The target is a four helix bundle protein from Bacteroidota: MEFLREKTVNFSLRIIKLTHFLNKKNEYILSKQILRSATSIGANLAESKYAESKADLIHKYHISLKEANETDYWLELIYKAEYISEKQYKSLIKDHHEIRKILVTSLIKMKKLRNQKSYS

The starting binder is a nanobody: QVQLVESGGGLVQAGGSLRLSCAASGFTSEDTAMAWFRRAPGKEREFVAYIIEISGEIEYTDSVKGRFTISRDHAKNTVSLQMNSLRPEDTAVYYCAKIRITGEGDTYYWGQGTRVTVSA

A model of the two together, with the target as the first chain:
Amino acid sequence: MEFLREKTVNFSLRIIKLTHFLNKKNEYILSKQILRSATSIGANLAESKYAESKADLIHKYHISLKEANETDYWLELIYKAEYISEKQYKSLIKDHHEIRKILVTSLIKMKKLRNQKSYS
Amino acid sequence: QVQLVESGGGLVQAGGSLRLSCAASGFTSEDTAMAWFRRAPGKEREFVAYIIEISGEIEYTDSVKGRFTISRDHAKNTVSLQMNSLRPEDTAVYYCAKIRITGEGDTYYWGQGTRVTVSA
């Protein structure tokens, strides 16, 4: 929880710096798209602290994962459109991939697969 | 279309070993887990083990810890369950499952099952 929050904040700060870099190259459209989706990952997780139920908590994590999947697309597009180098892309995608890993793992664990039983 | 085909079931004496295999076809995604479930005669389907694709994390139900090993072969797109020190209470139909986690929810895909019988 605190570890994931810290990672999403740090990633958001890196994306903010990326938007400044893109703006210097006169790229404003992809910059806005990735800023919104990337910062929303952490914003929805911050809201999960106030979840009213386990179902609500799981829902917030799904929204964060949706935003993470969108961010992955924007980052790839920014790289393939040659706005950033392969080295810059790999560094950002590594941080992003760690966040996605935690989100997916947390969701699977919250589903309680190890304790799940079906009653007829 | 996602298809899961289990193999390797059969009749074995208590204390023996069996290796189950599950061939998966269709989409591949880091947002999945591969799992084994089992259904004993007259009982509900229960969790046995999972492996989370993106993180590699593995979990077992308590009754099989130390006896069963789940493994993943990415090249062949298979998941396996090595079952050692088998007991009569392990008698069940074993099902391979794929659990896909998305930004919208989760989906379970099931194989048809492979029968394991452990005689005293």

The site runs along the target's helices and into its C-terminal tail. Target residues V104, L107, I108 and L113 form a hydrophobic strip, bordered by the positive charges of K66, R100, K109, K111 and R114. Numbering is sequential along each chain and follows no antibody scheme. Every structure and binding outcome here is computed, not measured.

Each mutant is compared with the reference, the best design so far, beginning with the starting nanobody.

## Mutant 1: I52→L

The predicted interaction with the target suffers in the I52→L mutant. In the reference, this CDR2 isoleucine rests against target T105 and I108, but with leucine the binder has no reliable placement. The two side chains are equal in size, so the position of the branch probably matters.

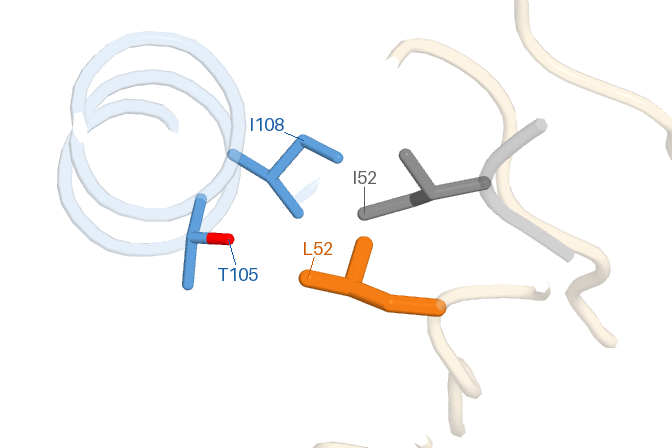
I52→L beside target T105 and I108, with the old side chain in gray, the new one in orange and target residues in blue. Only one of the repeated predictions is pictured each time, with dashes for its possible hydrogen bonds; some don't hold up in repeat predictions, and the text doesn't count them.

## Mutant 2: I52→P

With I52→P, the binder is predicted to hold the target less firmly. No convincing complex emerges. Proline may be too compact to cover target T105 and I108 as isoleucine does, and its ring could strain the CDR2 backbone.

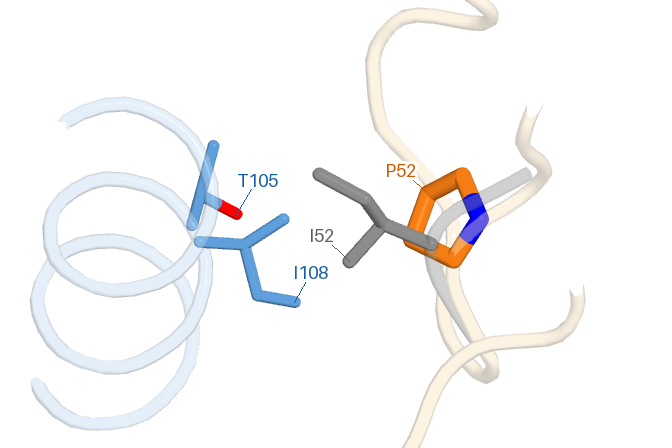
I52→P laid onto the reference pose, with target T105 and I108.

## Mutant 3: I101→V

The model says I101→V greatly strengthens the interface. The CDR3 isoleucine touches target L107, I108 and K111, while valine, one carbon smaller, keeps only L107 and I108. Elsewhere, binder A33 now meets target I108, and binder D62 loses its salt bridge to target R114. The smaller side chain may let the nanobody settle more snugly on the helix. This mutant becomes the reference.

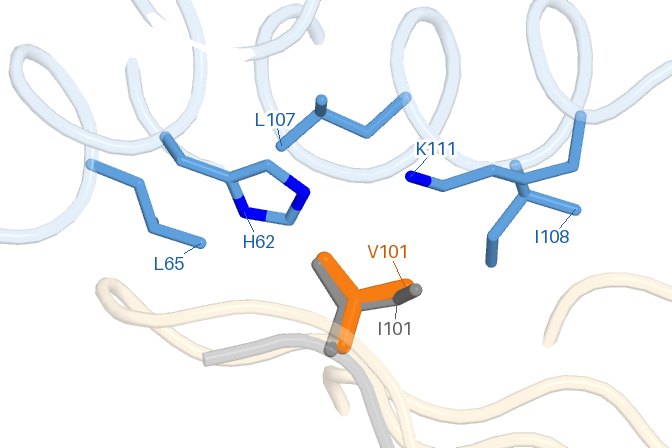
I101→V among target H62, L65, L107, I108 and K111.

## Mutant 4: E30→L

With E30→L in place, predicted binding falls sharply. The CDR1 glutamate hydrogen-bonds to target H97, whereas leucine finds no lasting partner. Binder Y50 replaces A33 against target I108, and binder E104 loses its salt bridge to target K66. This polar edge of the site seems to offer little to a hydrophobic side chain.

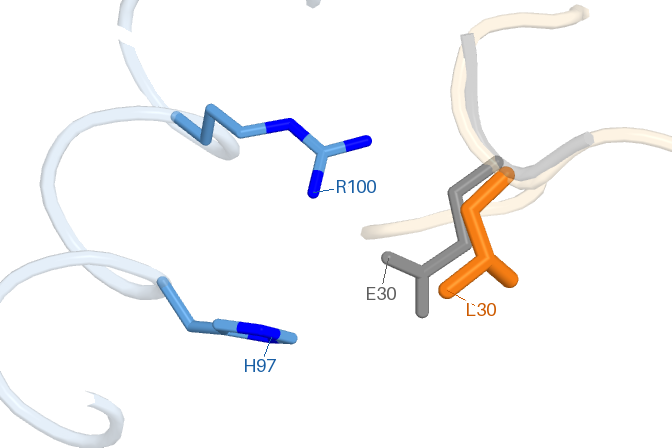
E30→L near target H97 and R100.

## Mutant 5: D31→V

D31→V is likely a major setback. The CDR1 aspartate forms a salt bridge with target R100 while leaning on target V104, and the mutant cannot be placed with confidence. Valine could in principle supply the packing, but it cannot pair with arginine's charge.

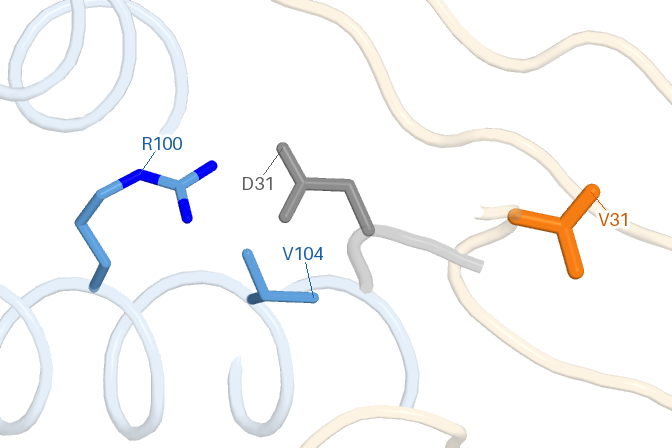
D31→V laid onto the reference pose, with target R100 and V104.

## Mutant 6: A33→M

The modelled interaction suffers badly in the A33→M mutant. Alanine's methyl group sits against target I108, and with methionine the binding arrangement becomes uncertain. There is probably no room for a long side chain between this part of CDR1 and the helix.

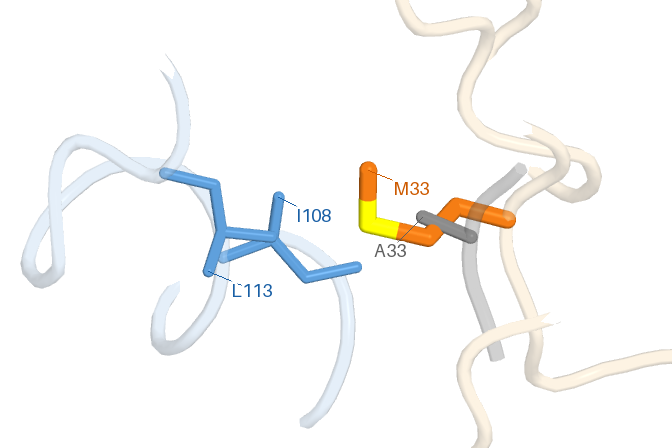
A33→M with target I108 and L113.

## Mutant 7: S55→T

With S55→T, the binder is expected to grip the target far less firmly. The CDR2 serine lies against target K101 and hydrogen-bonds to target T105. Threonine keeps the hydroxyl, yet gives no dependable complex. Its extra methyl may crowd the contact or disfavor the loop's shape.

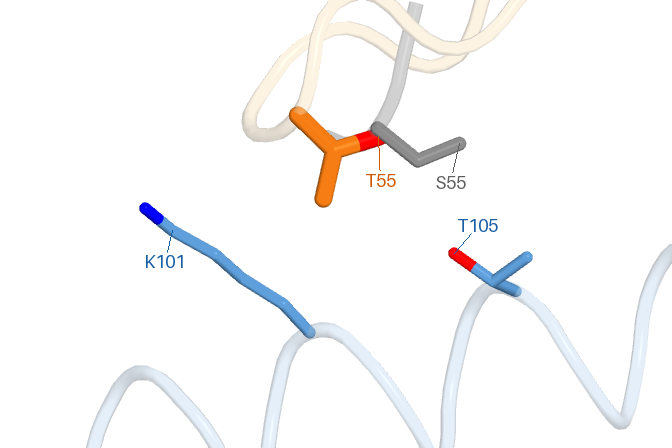
S55→T beside target K101 and T105.

## Mutant 8: I52→M

According to the model, I52→M severely weakens the interface. Isoleucine's fit against target T105 and I108 again gives way to an uncertain placement. Methionine is hydrophobic but longer and more flexible. Together with leucine and proline, it suggests that this spot depends on isoleucine's particular shape.

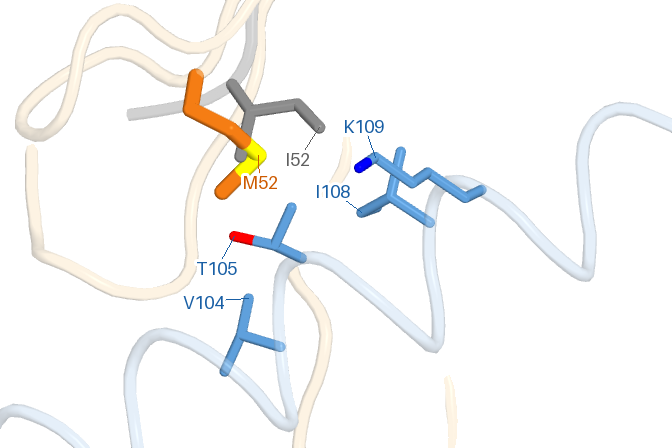
I52→M among target V104, T105, I108 and K109.

## Mutant 9: T32→M

With T32→M in place, computed binding drops steeply. This CDR1 threonine only grazes target I108, and the mutant has no trustworthy pose, so direct contacts do not explain the loss. A longer side chain might disturb the loop that presents binder D31 and A33.

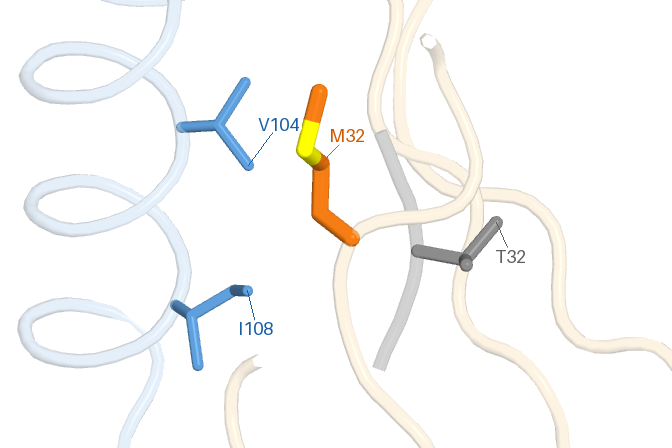
T32→M near target V104 and I108.

## Mutant 10: T32→V

T32→V is predicted to be a large step backward. Valine nearly matches threonine's shape and might be expected to preserve the light touch on target I108, but the complex is again unresolved. Both replacements at this position remove the hydroxyl, which hints that it helps organize CDR1.

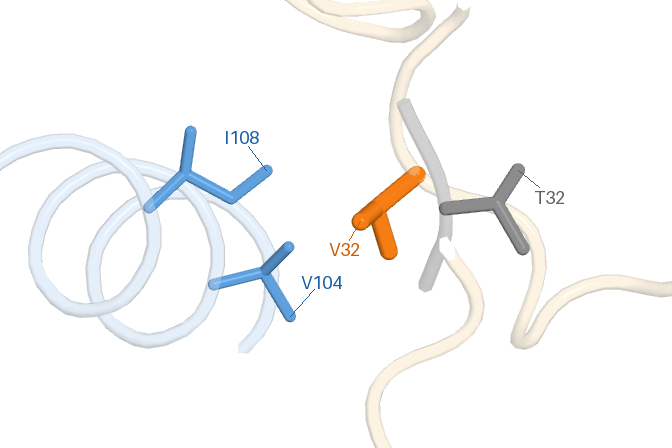
T32→V near target V104 and I108.

## Mutant 11: G105→S

The computed interaction suffers in the G105→S mutant. The CDR3 glycine just brushes target H62, and serine brushes target K111 instead. The backbone hydrogen bond to target H62 passes from binder T102 to G103, and binder E30 gains a salt bridge to target R100. However, binder E104 parts from target K66, and binder F47 from target L113. Glycine's flexibility may be what lets the loop position its neighbors.

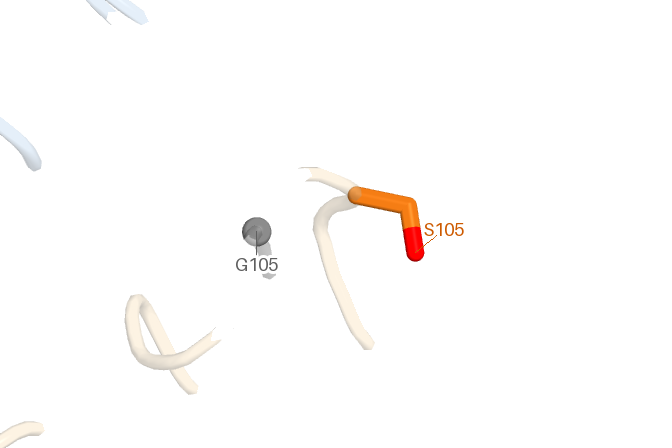
G105→S with the old binder laid onto the new pose, and no target residue close enough to draw.

## Mutant 12: S55→Y

With S55→Y, the binder's predicted hold is much weaker. No reliable arrangement replaces the one in which serine meets target K101 and T105. Tyrosine and threonine both offer a hydroxyl on a bulkier frame, so small size appears to matter here.

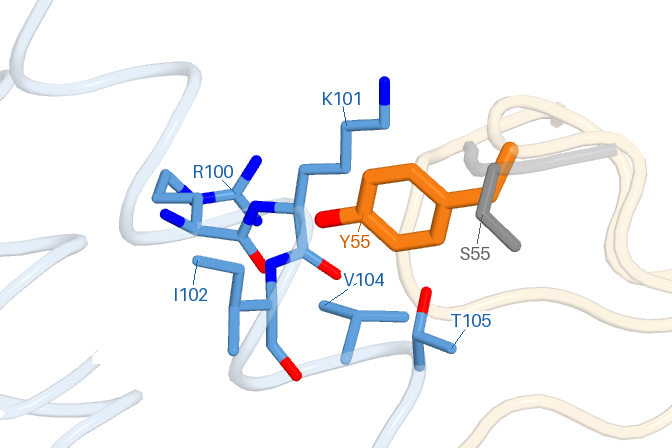
S55→Y laid onto the reference pose, with target R100, K101, I102, V104 and T105.

## Mutant 13: I99→L

The model says I99→L strengthens the interface. Isoleucine at this CDR3 position reaches only target L113, while leucine spans target I108, K111 and L113. Binder E30 also gains a salt bridge to target R100, though binder Y108 leaves target L113. Branching farther from the backbone seems to spread the side chain across the hydrophobic strip. The same swap is unfavorable at binder position 52, a reminder that local geometry counts. The new reference carries V101 and L99.

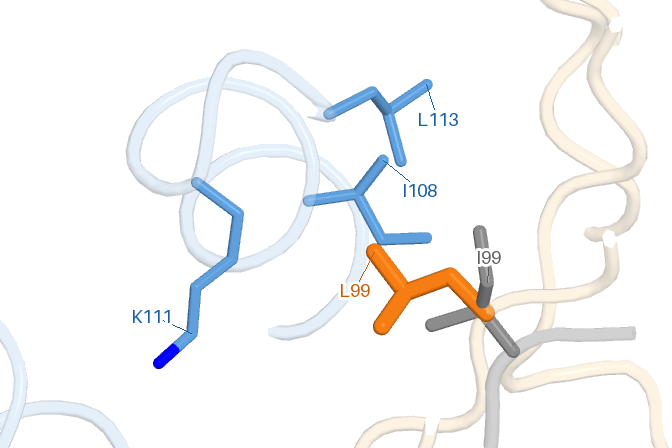
I99→L with target I108, K111 and L113.

## Mutant 14: D31→Q

With D31→Q in place, predicted binding falls. Glutamine keeps aspartate's contact with target V104, adds one with target L65 and hydrogen-bonds to target N69, but gives up the salt bridge to target R100. The charge pair appears to be worth more than these neutral additions.

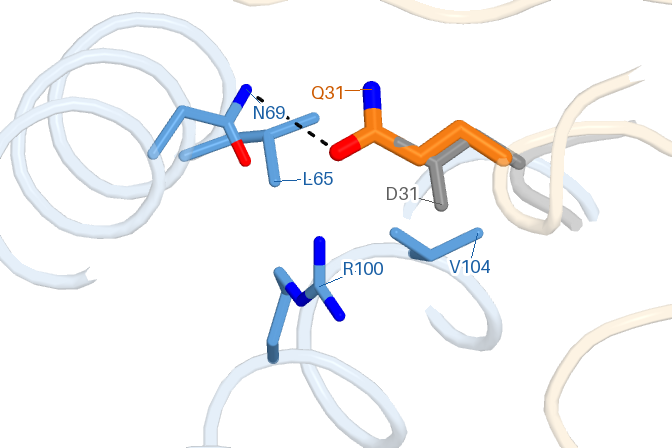
D31→Q among target L65, N69, R100 and V104.

## Mutant 15: Y108→M

Y108→M is likely an improvement. In the reference, this CDR3 tyrosine rests on the target's polar Q116. Methionine lies against target L113 instead, and binder E44 picks up a contact with target K117. A flexible, nonpolar chain probably fits beside binder L99 more easily than a rigid ring does. M108 joins V101 and L99 in the reference.

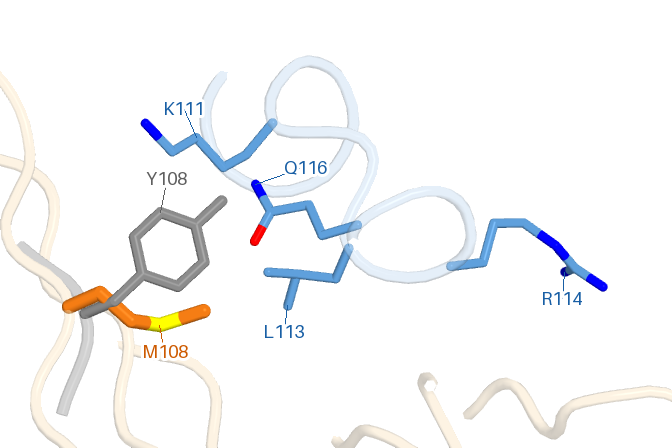
Y108→M with target K111, L113, R114 and Q116.

## Mutant 16: G103→L

The predicted interaction weakens in the G103→L mutant. The CDR3 glycine skims target H62, I63, L65 and K66, while leucine presses on L65 and K66. Binder S55 gains a hydrogen bond to target T105, but binder F37 and L99 both lose target L113, and binder E104 loses its salt bridge to target K66. The added bulk seems to buy local packing at the expense of the wider fit.

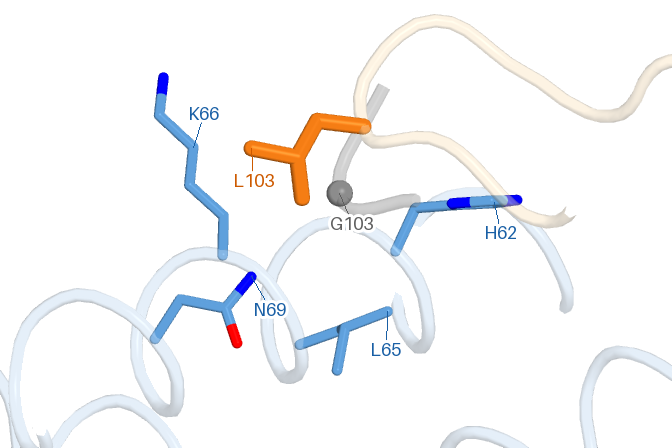
G103→L near target H62, L65, K66 and N69.

## Mutant 17: D31→P

With D31→P, the modelled binder holds the target far less firmly. Proline retains the contact with target V104, but target R100 loses its salt bridges to both binder positions 30 and 31. Binder I54 also slips off target V104, and binder L99 off target L113. Every substitution tried at position 31 removes the negative charge, and proline may distort CDR1 as well.

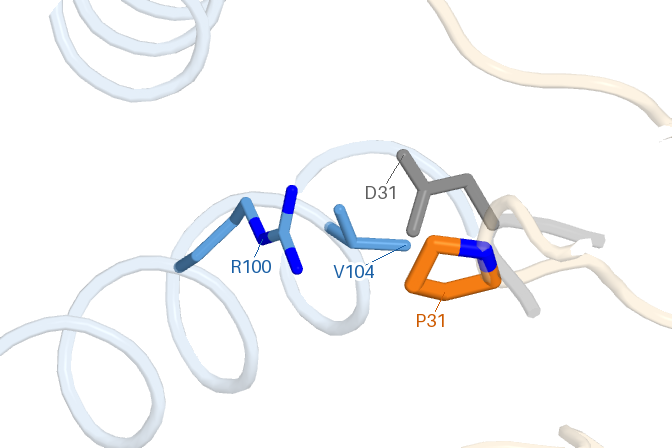
D31→P beside target R100 and V104.

## What this target wants

The best design is mutant 15, which combines I99→L, I101→V and Y108→M. Its interface is confidently predicted and ranks far above that of the start.

Its sequence is: QVQLVESGGGLVQAGGSLRLSCAASGFTSEDTAMAWFRRAPGKEREFVAYIIEISGEIEYTDSVKGRFTISRDHAKNTVSLQMNSLRPEDTAVYYCAKLRVTGEGDTMYWGQGTRVTVSA

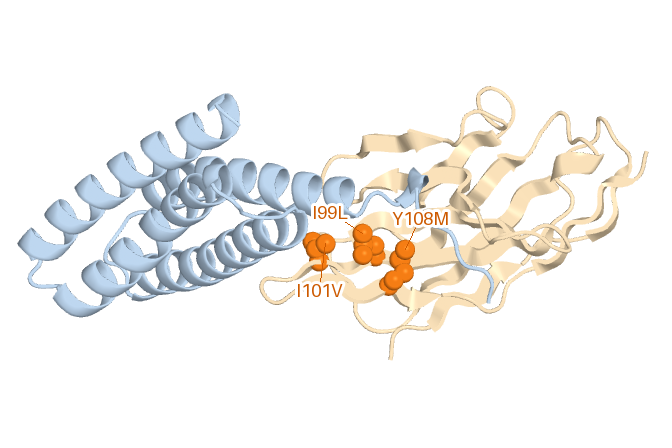
The final complex, with the target in pale blue, the binder in pale orange and the side chains of L99, V101 and M108 as orange spheres.

The predictions favor closely fitted nonpolar side chains over the hydrophobic strip. Binder A33, I52, L99 and V101 gather around target I108, while binder F37, F47, Y50, L99 and M108 cover target L113. Among the residues tried, the preferences are specific: a small alanine at 33, isoleucine at 52, leucine at 99, a compact valine at 101 and a flexible methionine at 108.

Around that core, the modelled interface pairs acidic residues with the target's basic rim. Binder E30 and D31 meet target R100, and every neutral replacement tried for them ranks lower. Binder E57, E59, E104 and D106 pair with target K109, R114, K66 and K111, respectively, and framework residues R39, E44 and R45 hold the target's tail, though no mutant tests these positions directly.

The predictions also favor keeping the binder's small loop residues: threonine at 32, serine at 55 and glycine at 103 and 105. They argue against adding bulk there, trading a salt bridge for neutral contacts, or treating similar hydrophobic side chains as interchangeable.